Side-chain substitutions in a minibinder for a SpoIIAA-like protein

The target was a SpoIIAA-like protein from Flavobacteriaceae.

Target sequence: MCVINKWESEGFIYEASGIVTTDEIIEATEAFYNVPEGFVPRYQIVNALKVEDIYYNPVELVNIAADDLAFSRKYPEMKIALIAKEGPVMDNMMKYLKISWAINNAWEFRVFSSLDAARDWLGLIPA

Starting binder sequence: NEDEILYKIIKLLAKVLKKNKDFFNDSDSDFDKLVKLLEAITDFVRSDPSSSKDLIEFLKKQI

Backbone model:
Amino acid sequence: MCVINKWESEGFIYEASGIVTTDEIIEATEAFYNVPEGFVPRYQIVNALKVEDIYYNPVELVNIAADDLAFSRKYPEMKIALIAKEGPVMDNMMKYLKISWAINNAWEFRVFSSLDAARDWLGLIPA
Amino acid sequence: NEDEILYKIIKLLAKVLKKNKDFFNDSDSDFDKLVKLLEAITDFVRSDPSSSKDLIEFLKKQI
């Protein structure tokens, strides 16, 4: 499992590969919630294109969405780009989105099948 | 405020659902019911936050 968590100039990126565990997702979420002093994030990118498997029951997705809702009070104008290939990982991301929308999180959530499409949506200059 | 109340209620609901594992399998039908329940709870809390205390107490009894 290779996981990269880093702050970019305007947002946060989490990149994962292989089989993702609950502990790794918790660590990534905690890294995102620990915003560096003076930093105002505008987005989070979750790039899971190289993830082979992830399994959550829907109750675990509810917990994650609730924690995101609580954090959204601090940064209510966020864009969340979720990136996966078609299949089980994308299906899981769609479930998370539906839960986040059901609890009326003000963040903008969108799913993509490529990093380039996500960065275009965020208005970022290609590297 | 109402977002704090909603957070508490959703976290309590998650605990209740975990304790009652037979309530949900990973079917699309059960997921659709979960989403509709979350929508109804969210609408209730945001339209009538003062009544949400009773829902909190009810959920605590289910744990």

Nothing was measured in the laboratory: every structure was computed, and every effect was judged from the predicted interface.

The binder bearing K21P was predicted to stick to the target about as well as the starting design. Neither lysine nor proline at this loop position made a steady contact with the target, so the interface probably had little to lose or gain. The starting design remained the incumbent, the best design so far and the parent of the next.

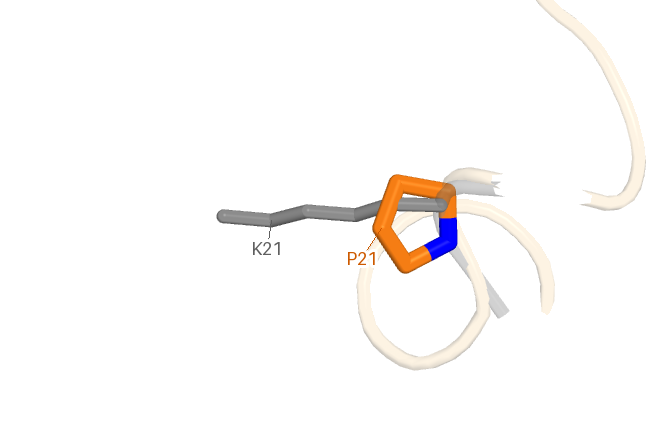
K21P, with the old side chain in gray and the new one in orange; target residues, blue in the close-ups, are too distant to appear here. Throughout, dashed lines are the polar contacts of just the one model drawn; the description keeps to bonds found in a majority of the models.

In the L6Y variant, predicted recognition of the target was poorer. Like leucine, tyrosine in helix 1 packed against the target's L69, and it added a hydrogen bond to the backbone of the target's I103. Contacts shifted along the helix, however: the binder's I10 and A14 gained some, while its Y7 and K11 lost others. Accommodating the longer side chain may have cost more than the bond returned.

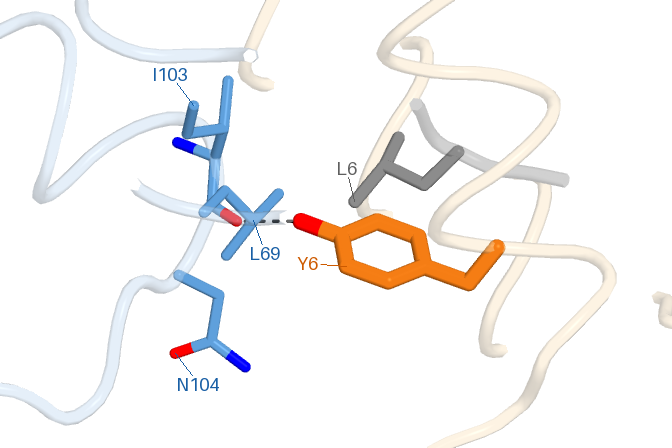
L6Y beside the target's L69, I103 and N104.

With F31M, the predicted affinity was essentially unchanged. Phenylalanine in helix 2 had rested on the target's P58, K95, K98 and I99. Methionine kept all but K98, which the binder's V35 picked up. A flexible nonpolar chain could apparently stand in for the ring, but F31 was retained.

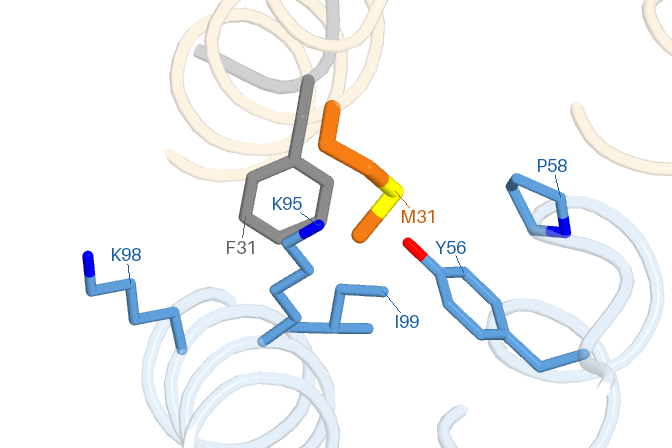
F31M among the target's Y56, P58, K95, K98 and I99.

The binder bearing D26L was predicted to hold the target better than the incumbent. Aspartate in the loop had only grazed the target's Y55, P58 and K95, whereas leucine packed against P58. Proline's hydrocarbon ring suits a nonpolar partner better than a carboxylate, which is costly to strip of water. The binder's F24 and V35 also gained contacts, while its L34 and L38 lost some. This design became the incumbent, and L26 was carried forward.

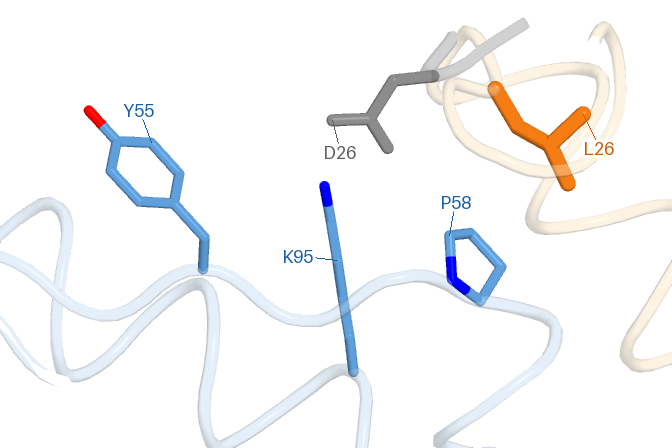
D26L near the target's Y55, P58 and K95.

In the variant combining I10Y, F31Y and L38K, predicted recognition was far poorer, and no reliable binding pose emerged. In the incumbent, I10 had lain against the target's A66 and I103, F31 against its K95, K98 and I99, and L38 against its I99. Adding bulk, hydroxyl groups and a charge to this largely nonpolar packing plausibly disrupted it, although no single substitution could be blamed.

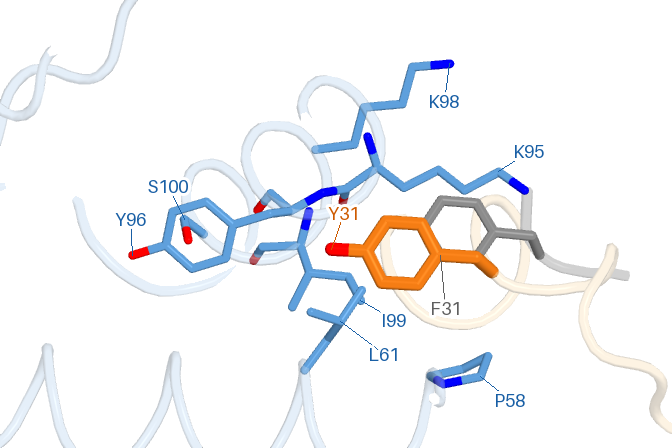
F31Y laid onto the earlier design's pose, with the target's P58, K95, K98, I99 and neighboring residues.

With V35F, the predicted affinity fell sharply. Valine in helix 2 had packed against the target's K98. Phenylalanine kept that contact and reached the target's A102, while the binder's F24 lost the target's V59. These changes hardly explained so large a fall, though the ring may have been too bulky to let the helix settle.

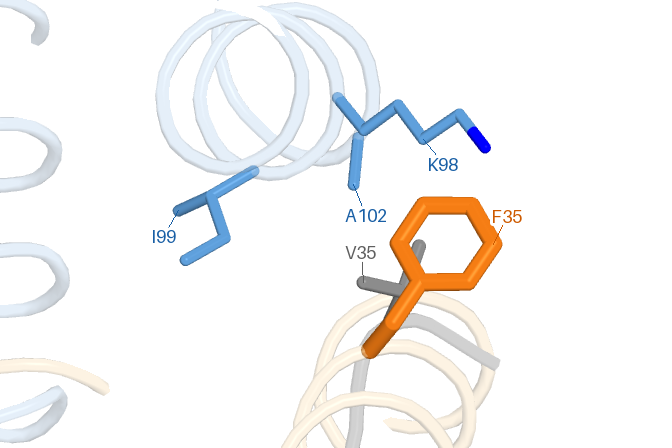
V35F beside the target's K98, I99 and A102.

The binder bearing L6W, Y7M and L34I was predicted to stick far worse than the incumbent, and it could not be placed on the target with confidence. L6 had covered the target's L69 and Y7 its A66 and A70, while L34 had only brushed its P58 and V62. Tryptophan was a reasonable suspect, given the result with tyrosine at position 6, but its effect was not isolated.

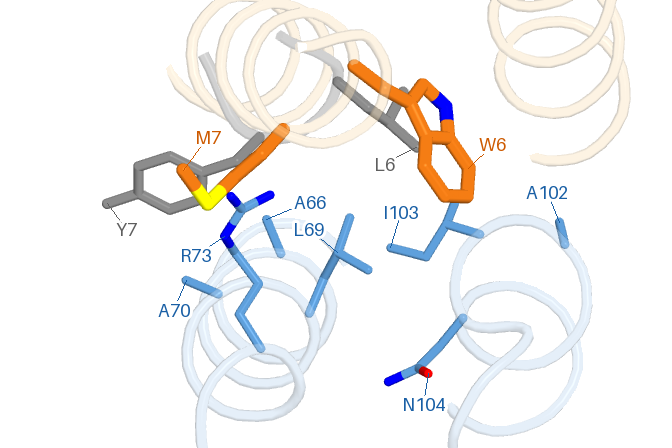
Y7M and L6W near the target's A66, L69, A70, R73 and I103.

In the variant with Y7R, F23L and F24A, predicted recognition was poorer. Arginine kept tyrosine's packing on the target's A66 and A70 and formed a salt bridge with its D67, and the binder's L23 gained the target's V59. Alanine, however, gave up F24's packing on the target's N57 and V59, and the binder's N1 and E4 lost the target's R73. These losses may have outweighed the gains.

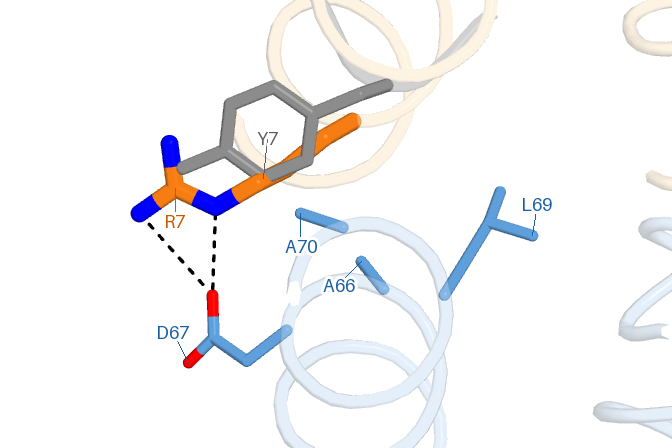
Y7R with the target's A66, D67, L69 and A70.

With L6A, the predicted affinity held roughly level. Alanine scarcely reached the target's L69, on which leucine had packed, and contact with the target's I103 passed from the binder's I10 to its T42. Leucine's packing therefore seemed dispensable, and position 6 appeared to accept shrinking more readily than growth. The incumbent kept L6.

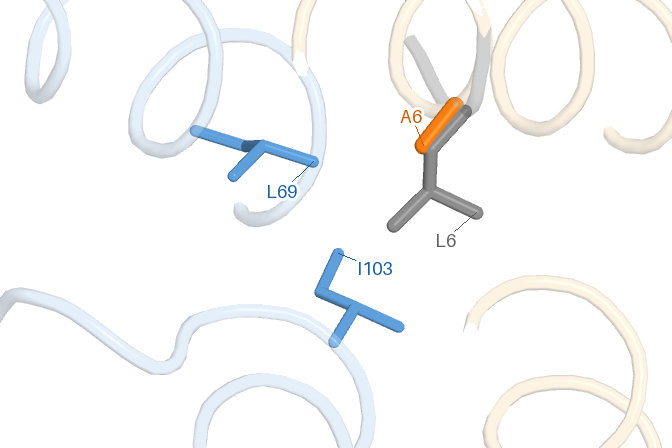
L6A beside the target's L69 and I103.

The binder bearing A14I was predicted to stick far worse than the incumbent and had no dependable pose. Alanine in helix 1 had made only glancing contact with the target's V59, V62 and N63. Such light contact need not mean spare room: the helices probably approached too closely here to admit a branched side chain.

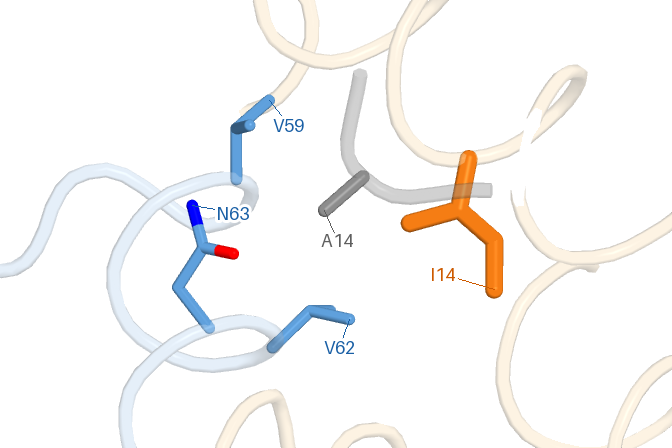
A14I laid onto the earlier design's pose, with the target's V59, V62 and N63.

In the variant with Y7H, F24T and L26G, predicted recognition was poorer. Histidine preserved the packing on the target's A66 and A70 and hydrogen-bonded to its D67. In the loop, threonine and glycine only skimmed the target's N57, P58 and V59, the patch that F24 and L26 had covered. Losing this nonpolar cover was a likely cause, although the substitutions were not separated.

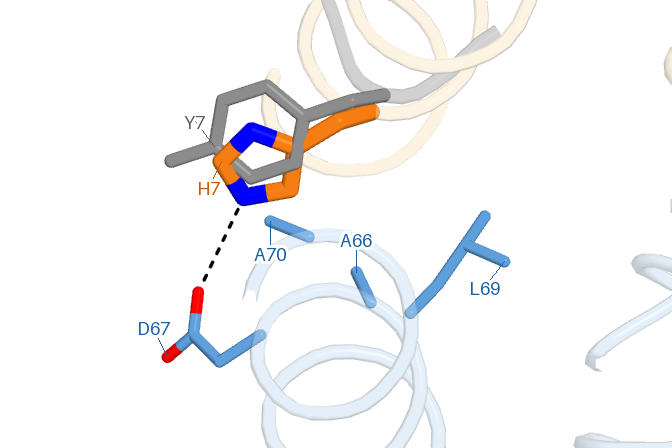
Y7H with the target's A66, D67, L69 and A70.

With E4D, F24E and F31I together, the predicted affinity dropped. Aspartate kept the salt bridge to the target's R73 but not the packing against it. Glutamate gave up F24's hold on the target's N57 and V59, and isoleucine retained the target's K95 while losing K98 and I99. A new salt bridge from the binder's D32 to the target's K98 apparently could not offset the thinner packing.

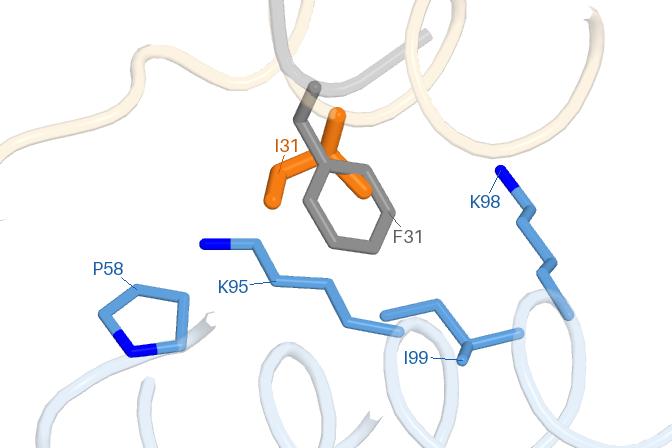
F31I among the target's P58, K95, K98 and I99.

The binder bearing Y7R, F24W and E39A was predicted to hold the target less well than the incumbent. Arginine again paired with the target's D67, and alanine touched its A102 as glutamate had. Tryptophan kept the target's N57 but lost V59. Every replacement of F24 had lost that packing and appeared in a poorer design, suggesting a preference for phenylalanine, though none was tried alone.

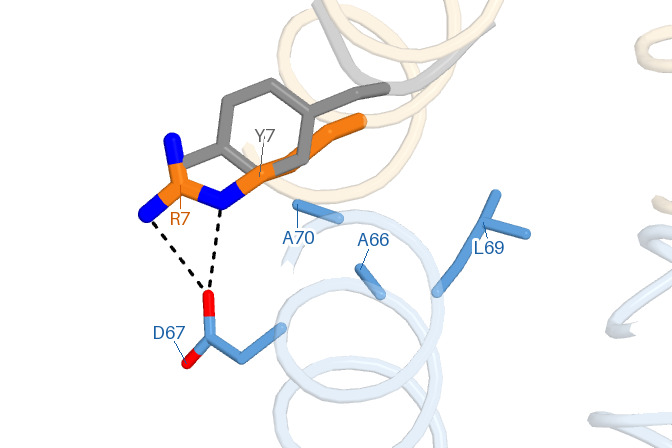
Y7R beside the target's A66, D67, L69 and A70.

In the variant with F31Y alone, predicted recognition was poorer. Tyrosine still packed on the target's K95 and I99 and hydrogen-bonded to the backbone of K95, but it lost K98. Since methionine had also lost K98 without harm, the hydroxyl was the likelier problem. Burying a polar group can cost more than its hydrogen bond repays.

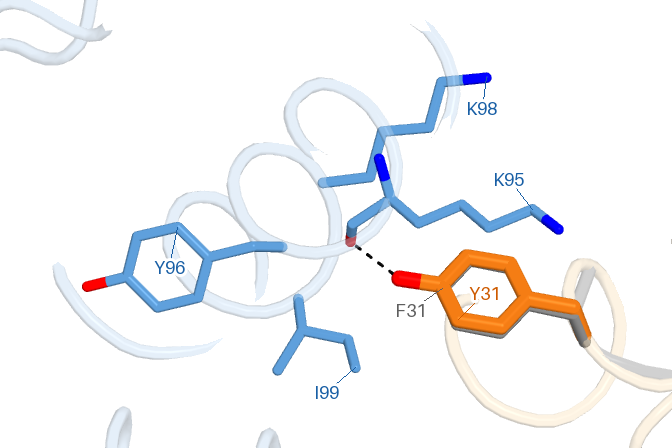
F31Y with the target's K95, Y96, K98 and I99.

With Y7V, the predicted affinity stayed about the same. Valine packed on the target's L69 and A70 in place of A66 and A70, and hydrogen bonds from the binder's N1 and K11 disappeared. A modest nonpolar side chain thus seemed sufficient here, but with no gain the incumbent kept Y7.

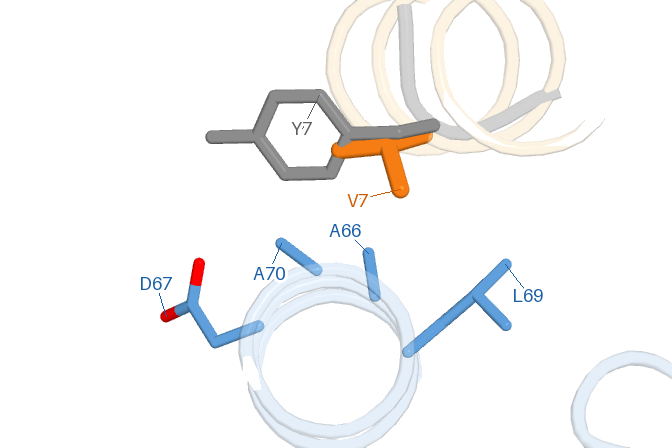
Y7V with the target's A66, D67, L69 and A70.

The binder bearing K18M was predicted to stick worse than the incumbent. Lysine in helix 1 had formed a salt bridge with the target's E60. Methionine instead packed against the target's N57, V59 and E60, and the binder's V35 lost the target's K98. A nonpolar chain pressed against a carboxylate may have hindered its hydration while offering no charge in return.

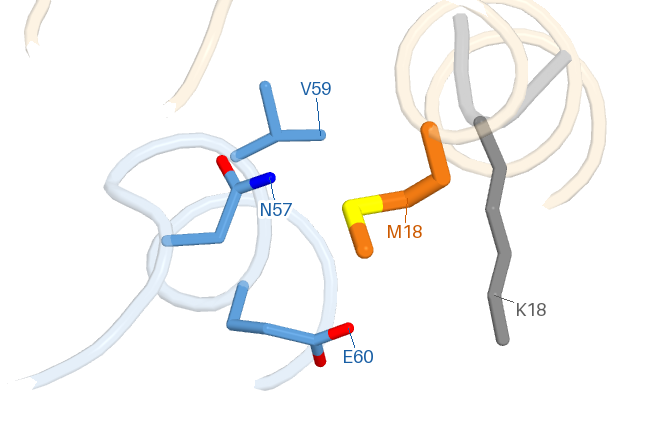
K18M near the target's N57, V59 and E60.

In the L6K variant, predicted recognition was poorer. Lysine kept leucine's contact with the target's L69 and, like tyrosine, hydrogen-bonded to the backbone of the target's I103. Among other shifts, the binder's N1 and E4 lost contacts with the target's R73. Since alanine was tolerated, the trouble probably lay in fitting a long, polar-tipped side chain between the target's L69 and I103.

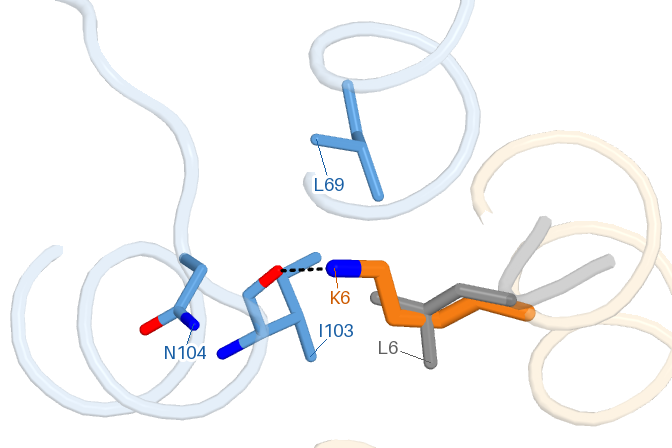
L6K beside the target's L69, I103 and N104.

With D3T, E4D and K18S together, the predicted affinity rose. Threonine packed on the target's L69 and R73, which D3 had only grazed, perhaps helped by its methyl group. D4 preserved both the packing and the salt bridge with the target's R73. Serine gave up the bridge to the target's E60 and barely met its V59, suggesting that the lost bridge alone did not explain K18M. In helix 2, the binder's T42 gained the target's I103, and its R46 hydrogen-bonded to the target's N105. No substitution could be credited alone, and all three passed into the new incumbent.

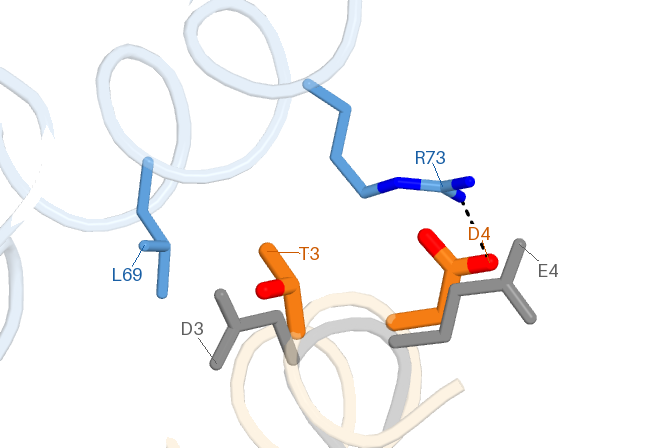
D3T and E4D with the target's L69 and R73.

The binder bearing N1D, D28E and L38F was predicted to stick far worse than the incumbent. D1 lost asparagine's packing on the target's R73, and E28 lost the salt bridge that D28 had made with the target's K95. Phenylalanine kept leucine's contact with the target's I99 and reached its V62, but the binder's F31 came off the target's P58. Crowding by the ring or the lost contacts could have been responsible.

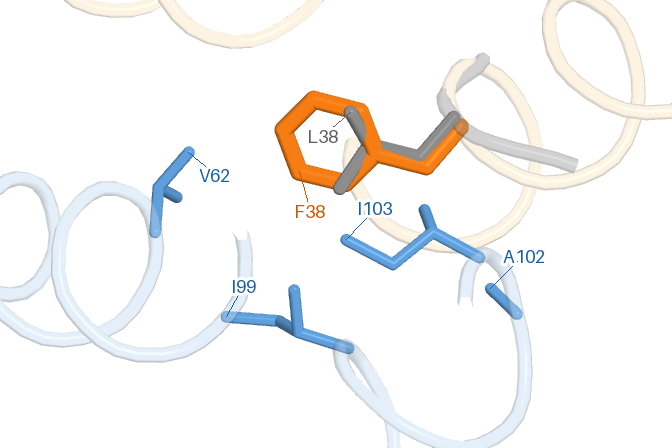
L38F among the target's V62, I99, A102 and I103.

The best design overall carried D3T, E4D, K18S and D26L. It was predicted to bind far better than the starting design, with a confidently modelled interface.

Final binder sequence: NETDILYKIIKLLAKVLSKNKDFFNLSDSDFDKLVKLLEAITDFVRSDPSSSKDLIEFLKKQI

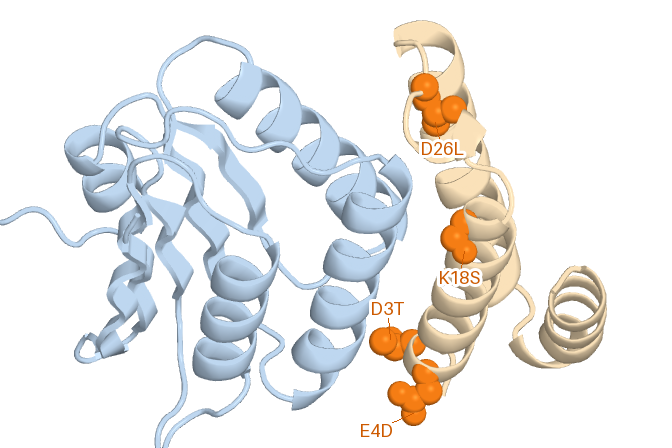
The final complex, with the target in pale blue, the binder in pale orange and the side chains that differ from the start as orange spheres.

For this target, the predictions favor a close-fitting nonpolar core with polar contacts around it. On helix 1, the binder's I10 covers the target's A66 and I103, and position 14 is best left as alanine. Position 7 accepts tyrosine or valine against the target's A70, and position 6 accepts leucine or alanine near its L69. In the loop, the binder's F24 covers the target's N57 and V59, while leucine at 26, the only substitution to improve predicted binding by itself, covers its P58. On helix 2, the target's K95, K98 and I99 are best met by phenylalanine or methionine at 31, valine at 35 and leucine at 38.

Around this core, the favored design sets T3 and an acidic residue at 4 against the target's R73, pairs K11 with the target's D67 and D28 with its K95, and places T42 and R46 along the target's A102, I103 and N105. Most of these roles rest on modelled contacts rather than isolated substitutions. The predictions argue against added bulk at 14 and 35, long polar-tipped residues at 6, tyrosine at 31 and methionine at 18, and more tentatively against replacing F24 or L38. An extra hydrogen bond or salt bridge is not in itself a reason to expect tighter binding.